Side-chain swaps in a nanobody designed against SoxS

The target was SoxS, the superoxide response transcriptional regulator of Enterobacterales: MSHQEIINTLTAWIDEHIDQPMNIDVVAKKSGYSKWYLQRMFRTVKRQTLGEYIRQRRLLMAAEALRTTERPIFDIAMDYGYVSQQTFSRVFRREFDRTPTDYRQSA

The starting binder was a nanobody (VHH): EVQLVESGGGLVQTGGSLRLSCTASGSLVFFINLGWYRQVPGTQYELVAGIYLPDRIKYEDSVKGRFTISRDNAKNTLYLQMNSLKPEDTGMYYCAGRIVLRDDLSWGQGTQVTVSS

Backbone model:
């Protein structure tokens, strides 16, 4: 399997499990590769760190959850790794120019 | 670093149409906003059309009804369909956007659109 194919498989798995505990240790255990080798492959293929990828995906998936579910905003924030709803809302507003509540309600 | 590459510019007569394409080297889904900008001679860059997540679209007033922005995430491509072109639409058109949790704006190289009388 090429590095491209390995990383594509891992990112697909990450996306399917992004609402669960997710970090380099979890991905290393799933893949059987060392953390160092994973980061090297990830930088080569995606030109960013695995941690950056996970943070980006979590925020985007939280935005999707806001639009596609009725889950409380607090629960969404916790599932995607934020220490509080206040922190989540601040980050979300900075990135999306709207609060999580406003984003959820927009058409 | 994600690269944006524009294509589809050219020379067209007044009333004609062009479709601009912008292809990303990475995944387009990571862009919080993505749009087309133009520089008309003697002016600053101006937003022509933009897409903001999830699917909010904004057009500059002078192109409303004539231009349509869209994207195809599977092809990592942003489009600008330009109809009923006018000489004042002449300019260099750039694809640009910001990736989630990044501070910097990613810009393409630009594609020239020239509308003859």
């Amino acid at each position: 399997m090429s590095h491209q194919e390995i990383i594509n498989t891992l990112t697909a798995w990450i996306d399917e499990h992004i609402d669960q505990p997710m970090n380099i240790d979890v991905v290393a255990k799933k893949s059987g590769y060392s953390k160092w080798y994973l980061q090297r492959m990830f930088r080569t293929v995606k030109r960013q760190t695995l941690g950056e990828y996970i943070r980006q995906r979590r925020l985007l998936m939280a935005a999707e959850a806001l639009r596609t579910t009725e889950r409380p905003i607090f629960d969404i924030a916790m599932d995607y790794g934020y220490v509080s709803q206040q922190t989540f809302s601040r980050v979300f507003r900075r990135e999306f120019d709207r609060t999580p509540t406003d984003y959820r309600q927009s058409a | 670093e994600v690269q944006l590459v524009e294509s589809g510019g050219g020379l067209v007569q007044t009333g004609g149409s062009l479709r601009l394409s912008c292809t990303a080297s990475g995944s387009l889904v990571f862009f919080i906003n993505l749009g087309w900008y133009r520089q008309v001679p003697g002016t600053q860059y101006e937003l022509v059309a933009g897409i903001y997540l999830p699917d909010r679209i904004k057009y500059e007033d002078s192109v409303k009804g004539r231009f349509t922005i869209s994207r195809d995430n599977a092809k990592n491509t942003l489009y600008l369909q330009m109809n009923s072109l006018k000489p004042e639409d002449t300019g260099m058109y750039y694809c640009a956007g910001r990736i989630v949790l990044r501070d910097d704006l990613s810009w393409g190289q630009g594609t020239q659109v020239t509308v003859s009388s």

Residues are numbered sequentially along each chain, not by an antibody scheme. All structures and binding outcomes described here were computed, and none was measured.

The site was largely helical. Target L59, L60 and F96 offered a hydrophobic surface, accompanied by the polar Q56 and the charged R57, R67, E95 and R98. The nanobody's CDR1 lay against target Y53, Q56, L60 and F96, its CDR2 reached R67, F96, R98 and Y103, and its CDR3 spanned from Q56 to E95. Each design was made from, and compared with, the best so far, called the baseline.

The first design combined F30->N, L53->G and V100->I. Binder F30 had rested on target Y53, Q56 and L60, binder L53 on target F96, and binder V100 on target Q56, L59 and L60. It scored above the start and became the baseline. N30 kept the L60 contact and hydrogen bonded to target R57, while G53 left F96 but retained a backbone hydrogen bond to target R98. I100 gave up a backbone bond to Q56 and extended to target E95 and F96, and binder D55 gained a salt bridge with target R98. Fuller packing and new polar pairings may both have helped, but no single swap could be credited.

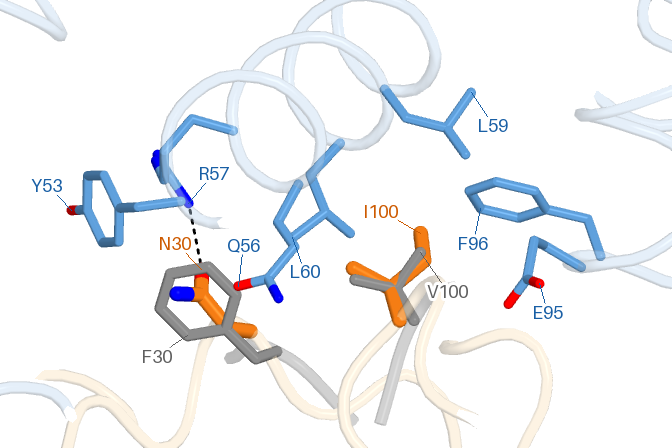
V100->I and F30->N near target Q56, R57, L60 and F96, with old side chains gray, new ones orange and target residues blue. Throughout, dashed lines are the polar contacts of just the one model drawn; a bond that most other predictions lack is treated as absent in the text.

The second design paired G53->L with R102->S. Binder G53 had bonded through its backbone to target R98, and binder R102 to the backbone of target R47. The pair scored far below the baseline. No reliable pose emerged, so crowding by the leucine and loss of the arginine's bond both remained possible causes.

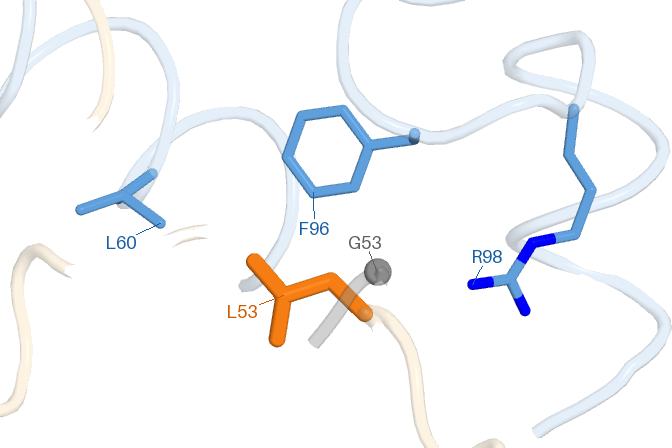
G53->L laid onto the earlier pose, beside target L60, F96 and R98.

The swap D103->E lengthened an acidic CDR3 residue that had no lasting contact with SoxS. The design scored about level with the baseline and was not kept. Glutamate found no steady partner either, as might be expected of a conservative change outside the interface.

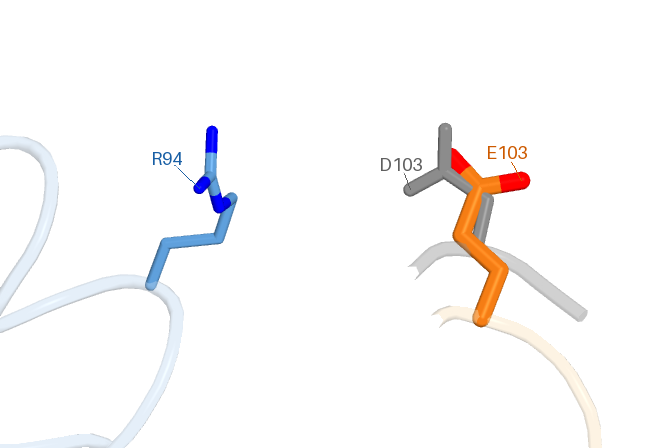
D103->E shown with target R94.

Next, I99->G removed a CDR3 side chain that had leaned on target Q56. This alone scored far below the baseline, and the nanobody could not be placed with confidence. The isoleucine probably supported the shape of the loop as well as touching the target, a role for which flexible glycine is poorly suited.

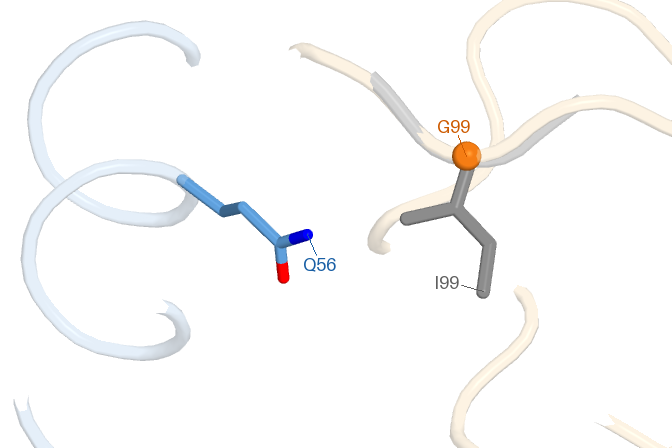
I99->G beside target Q56.

The fifth design carried V29->I and P54->V. Binder V29 had only grazed target R57 and L60, whereas binder P54 had sat against target F96 and Y103. It scored above the baseline, and both swaps were carried forward. I29 still made only glancing contact, V54 touched F96 alone, and binder R102 lost its bond to target R47. These contacts did not explain the gain.

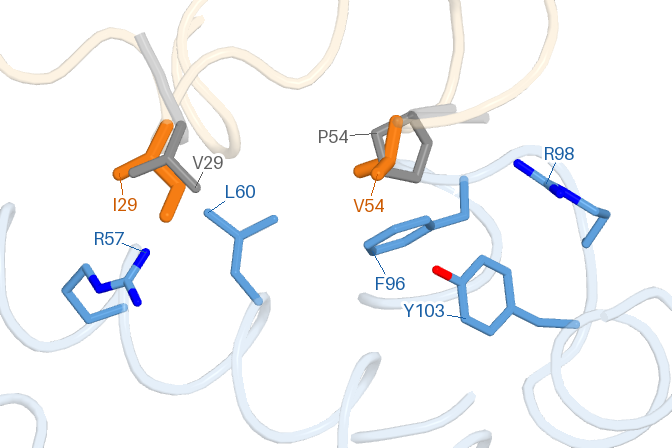
P54->V and V29->I with target R57, L60, F96 and Y103.

N30->V and I99->N were then made together. Binder N30 had bonded to target R57 and touched L60, and binder I99 had packed against target Q56. The result scored far below the baseline and gave no dependable pose. Valine cannot make asparagine's side-chain hydrogen bond, and asparagine is a poor substitute for a hydrophobic side chain, so either swap could have been responsible.

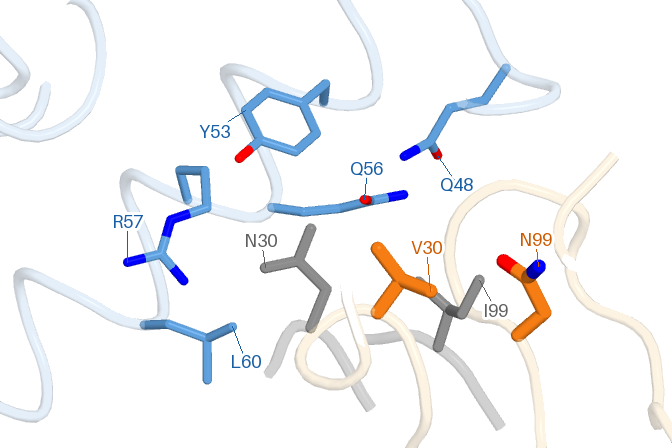
N30->V and I99->N laid onto the earlier pose, near target Q56, R57 and L60.

The seventh design joined N30->F to L101->Q. The asparagine had been bonded to target R57, while binder L101 had contacted target R55, Q56, L59 and E95. This combination scored far below the baseline. F30 spread over target Y53, Q56, R57 and L60 without the hydrogen bond, and Q101 kept its hold on L59 and E95 but left R55 and Q56. The broader aromatic contact apparently did not make up for the lost bond, the lost leucine packing, or both.

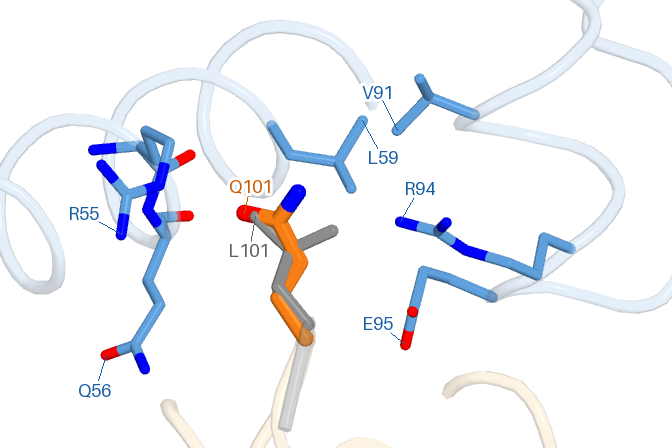
L101->Q among target R55, Q56, L59 and E95.

In CDR1, S27->G removed a serine that had hydrogen bonded to target K46. The design scored above the baseline and replaced it. G27 made no steady contact, but the backbone of neighboring G26 took over the bond to K46. Binder N30 added a hydrogen bond to target Q56, and binder R56 formed a salt bridge with target D97. Glycine's backbone freedom probably let the loop settle more favorably, with effects reaching into CDR2.

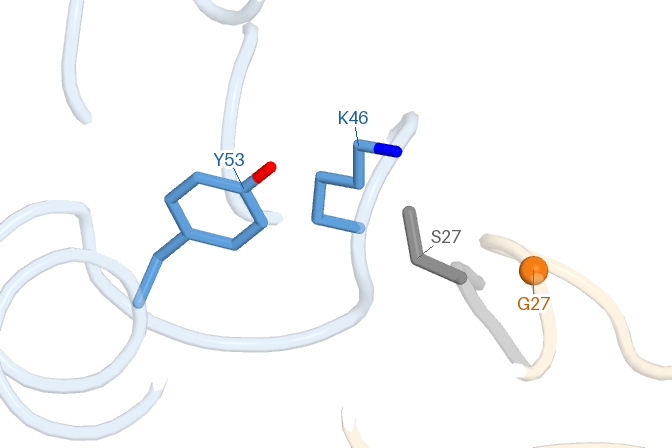
S27->G beside target K46 and Y53.

The ninth design restored starting residues through I29->V, G53->L and I100->V. By now binder I29 rested on target R57, with G53 bonded to target R98 and I100 covering target Q56, L59, L60, E95 and F96. It scored far below the baseline. V29 stayed on R57 and L53 regained F96, but V100 lost L59 and F96. Thinner packing at position 100 was a plausible cause, although it was not isolated.

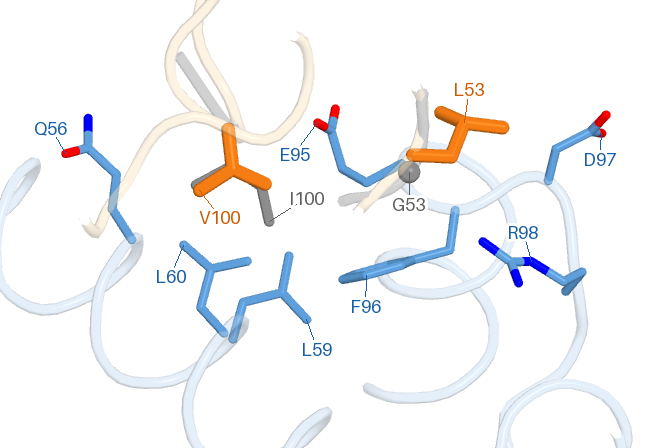
I100->V and G53->L with target L59, L60, F96 and R98.

Another design combined G53->L, I99->E and I100->V, altering the glycine bonded to target R98, the isoleucine on target Q56 and the isoleucine on the hydrophobic surface. Together they scored far below the baseline. L53 touched target F96 while V100 lost it, and E99 merely brushed target K46, Q48 and Q56, forming no salt bridge. Reduced hydrophobic contact from CDR3 may have contributed.

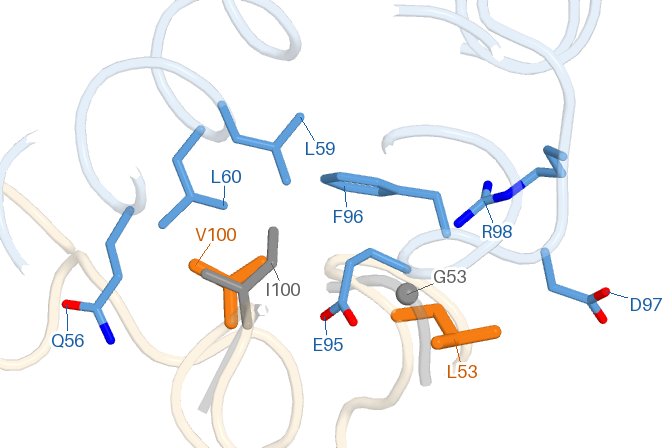
I100->V and G53->L near target Q56, E95, F96 and D97.

The eleventh design comprised G53->L, V54->P and I100->V. In the baseline, binder V54 lay on target F96 and Y103, with G53 bonded to target R98 and I100 reaching from target Q56 to F96. The design scored far below it. P54 met target R67 and Y103, L53 traded the backbone bond for contact with F96, and V100 lost L59 and F96. Binder D55 also lost its salt bridge to target R98, suggesting that CDR2 sat less well.

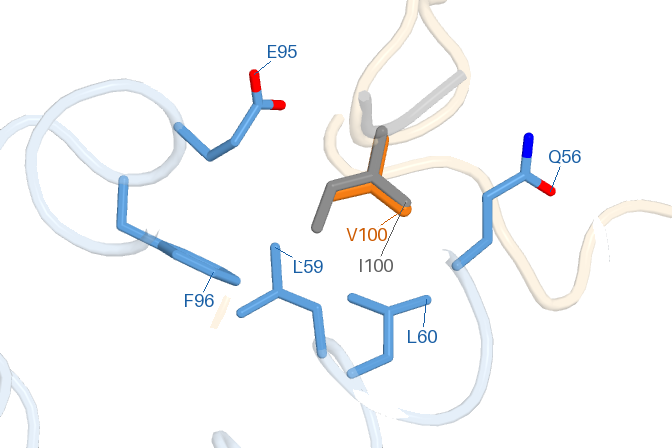
I100->V among target Q56, L59, L60, E95 and F96.

Larger side chains came with I29->R, N30->W and G53->Q. Binder I29 had touched target R57, N30 had bonded to target Q56 and R57, and G53 to target R98. This design scored below the baseline. R29 brought its positive charge close to that of R57, W30 packed broadly without hydrogen bonds, and Q53 added contact with target F96 and D97. Binder G26 and I99 lost their respective contacts with target K46 and Q56. Repulsion and lost bonds probably outweighed the extra packing.

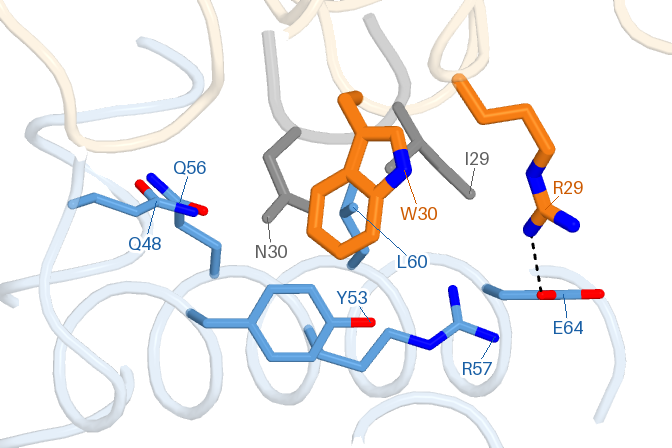
N30->W and I29->R near target Y53, Q56, R57 and L60.

The swap L105->E placed a charge at a CDR3 position with no persistent target contact. It scored about the same as the baseline, which was retained. E105 also stayed unengaged, suggesting a tolerant position. Elsewhere, binder V2 met target R47, while binder I32, G53 and R56 lost interactions, with little net effect.

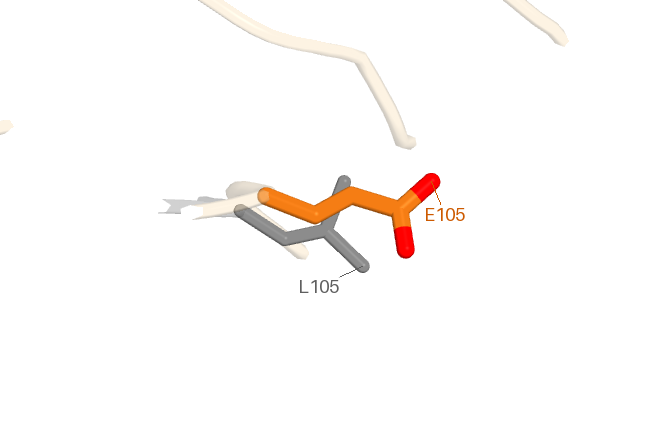
L105->E, with no target residue close enough to be drawn.

With N30->T, a shorter, branched polar residue replaced the asparagine that had bonded to target Q56 and R57 and touched L60. The single swap scored far below the baseline and left the pose unresolved. Polarity alone thus seemed insufficient, and the reach and geometry of the amide probably mattered.

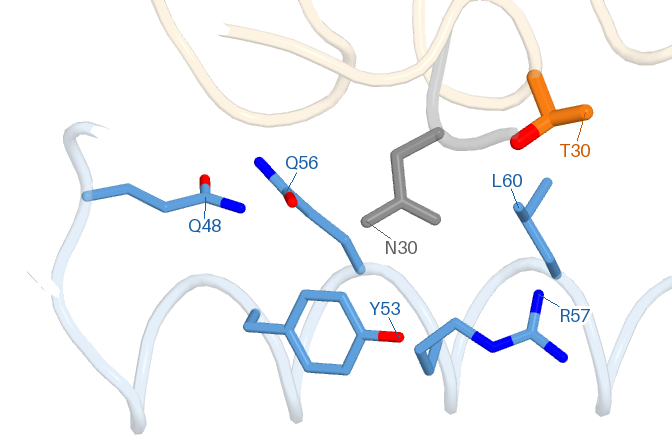
N30->T beside target Y53, Q56, R57 and L60.

The fifteenth design brought together G26->N, I29->V and L101->S. Binder G26 had bonded to target K46, I29 had rested on target R57, and L101 on target R55, Q56, L59 and E95. It scored far below the baseline, with no trustworthy placement. Serine could hardly have filled the leucine's space, although the CDR1 swaps may also have been costly.

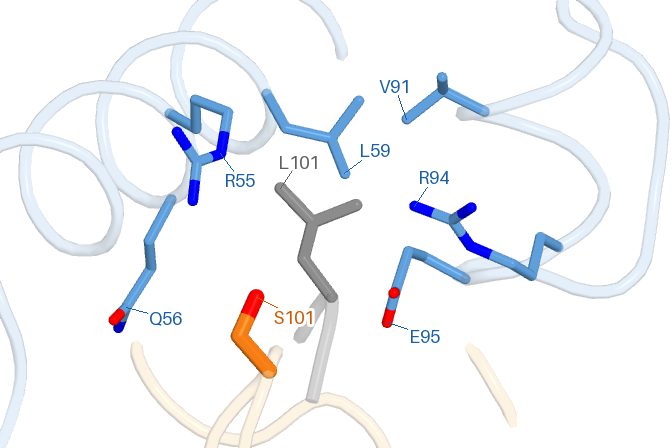
L101->S among target R55, Q56, L59 and E95.

G53->A, D55->L and R98->V were tried in combination. Binder G53 had bonded to target R98, binder D55 had formed salt bridges with target R67 and R98, and the binder's own R98 had paired with target E95. The design scored far below the baseline and yielded no credible pose. Replacing complementary charges with hydrophobic side chains was a likely reason, but the alanine's share could not be separated.

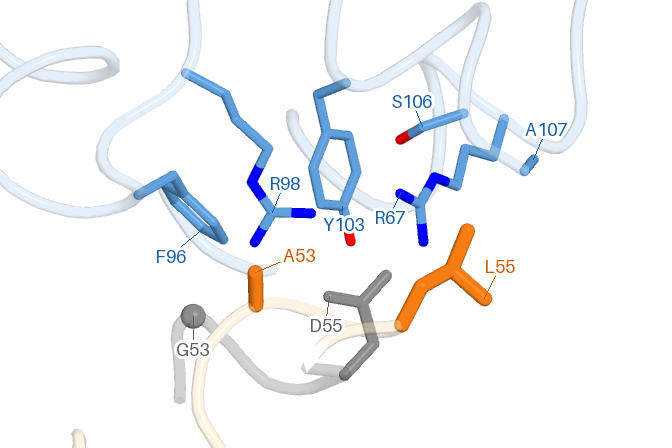
G53->A and D55->L laid onto the earlier pose, near target R67, F96, R98 and Y103.

The best design overall was the eighth, which carried S27->G, V29->I, F30->N, L53->G, P54->V and V100->I. It scored far above the start, and its interface was predicted with confidence. Its sequence was: EVQLVESGGGLVQTGGSLRLSCTASGGLINFINLGWYRQVPGTQYELVAGIYGVDRIKYEDSVKGRFTISRDNAKNTLYLQMNSLKPEDTGMYYCAGRIILRDDLSWGQGTQVTVSS

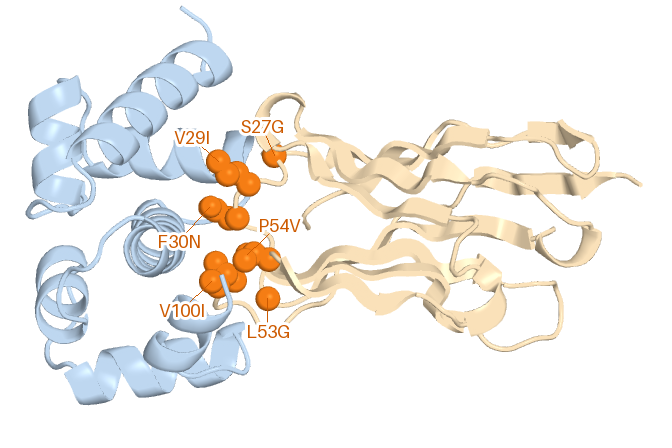
The final complex, with SoxS pale blue, the nanobody pale orange and side chains that differ from the start as orange spheres.

Taken together, the predictions favored a hydrophobic stretch of CDR3, formed by I99, I100 and L101, over target Q56, L59, L60, E95 and F96. Around it they favored matched polar groups: binder N30 against target Q56 and R57, an acidic residue at binder position 55 for target R67 and R98, and basic residues at binder positions 56 and 98 for target D97 and E95. Glycine was preferred at binder positions 27 and 53, where nearby bonding came from the backbone, and the best design had aliphatic side chains at 29 and 54. Single swaps supported G27, N30 and I99, while the other preferences rested on combined swaps or modelled contacts.

The predictions disfavored replacing binder N30, shrinking the hydrophobic CDR3 residues or making them polar, and enlarging G53. Designs that removed the salt bridges or set a positive charge beside target R57 also fell behind. The swaps tried at binder positions 103 and 105, outside the steady interface, made little difference to predicted binding.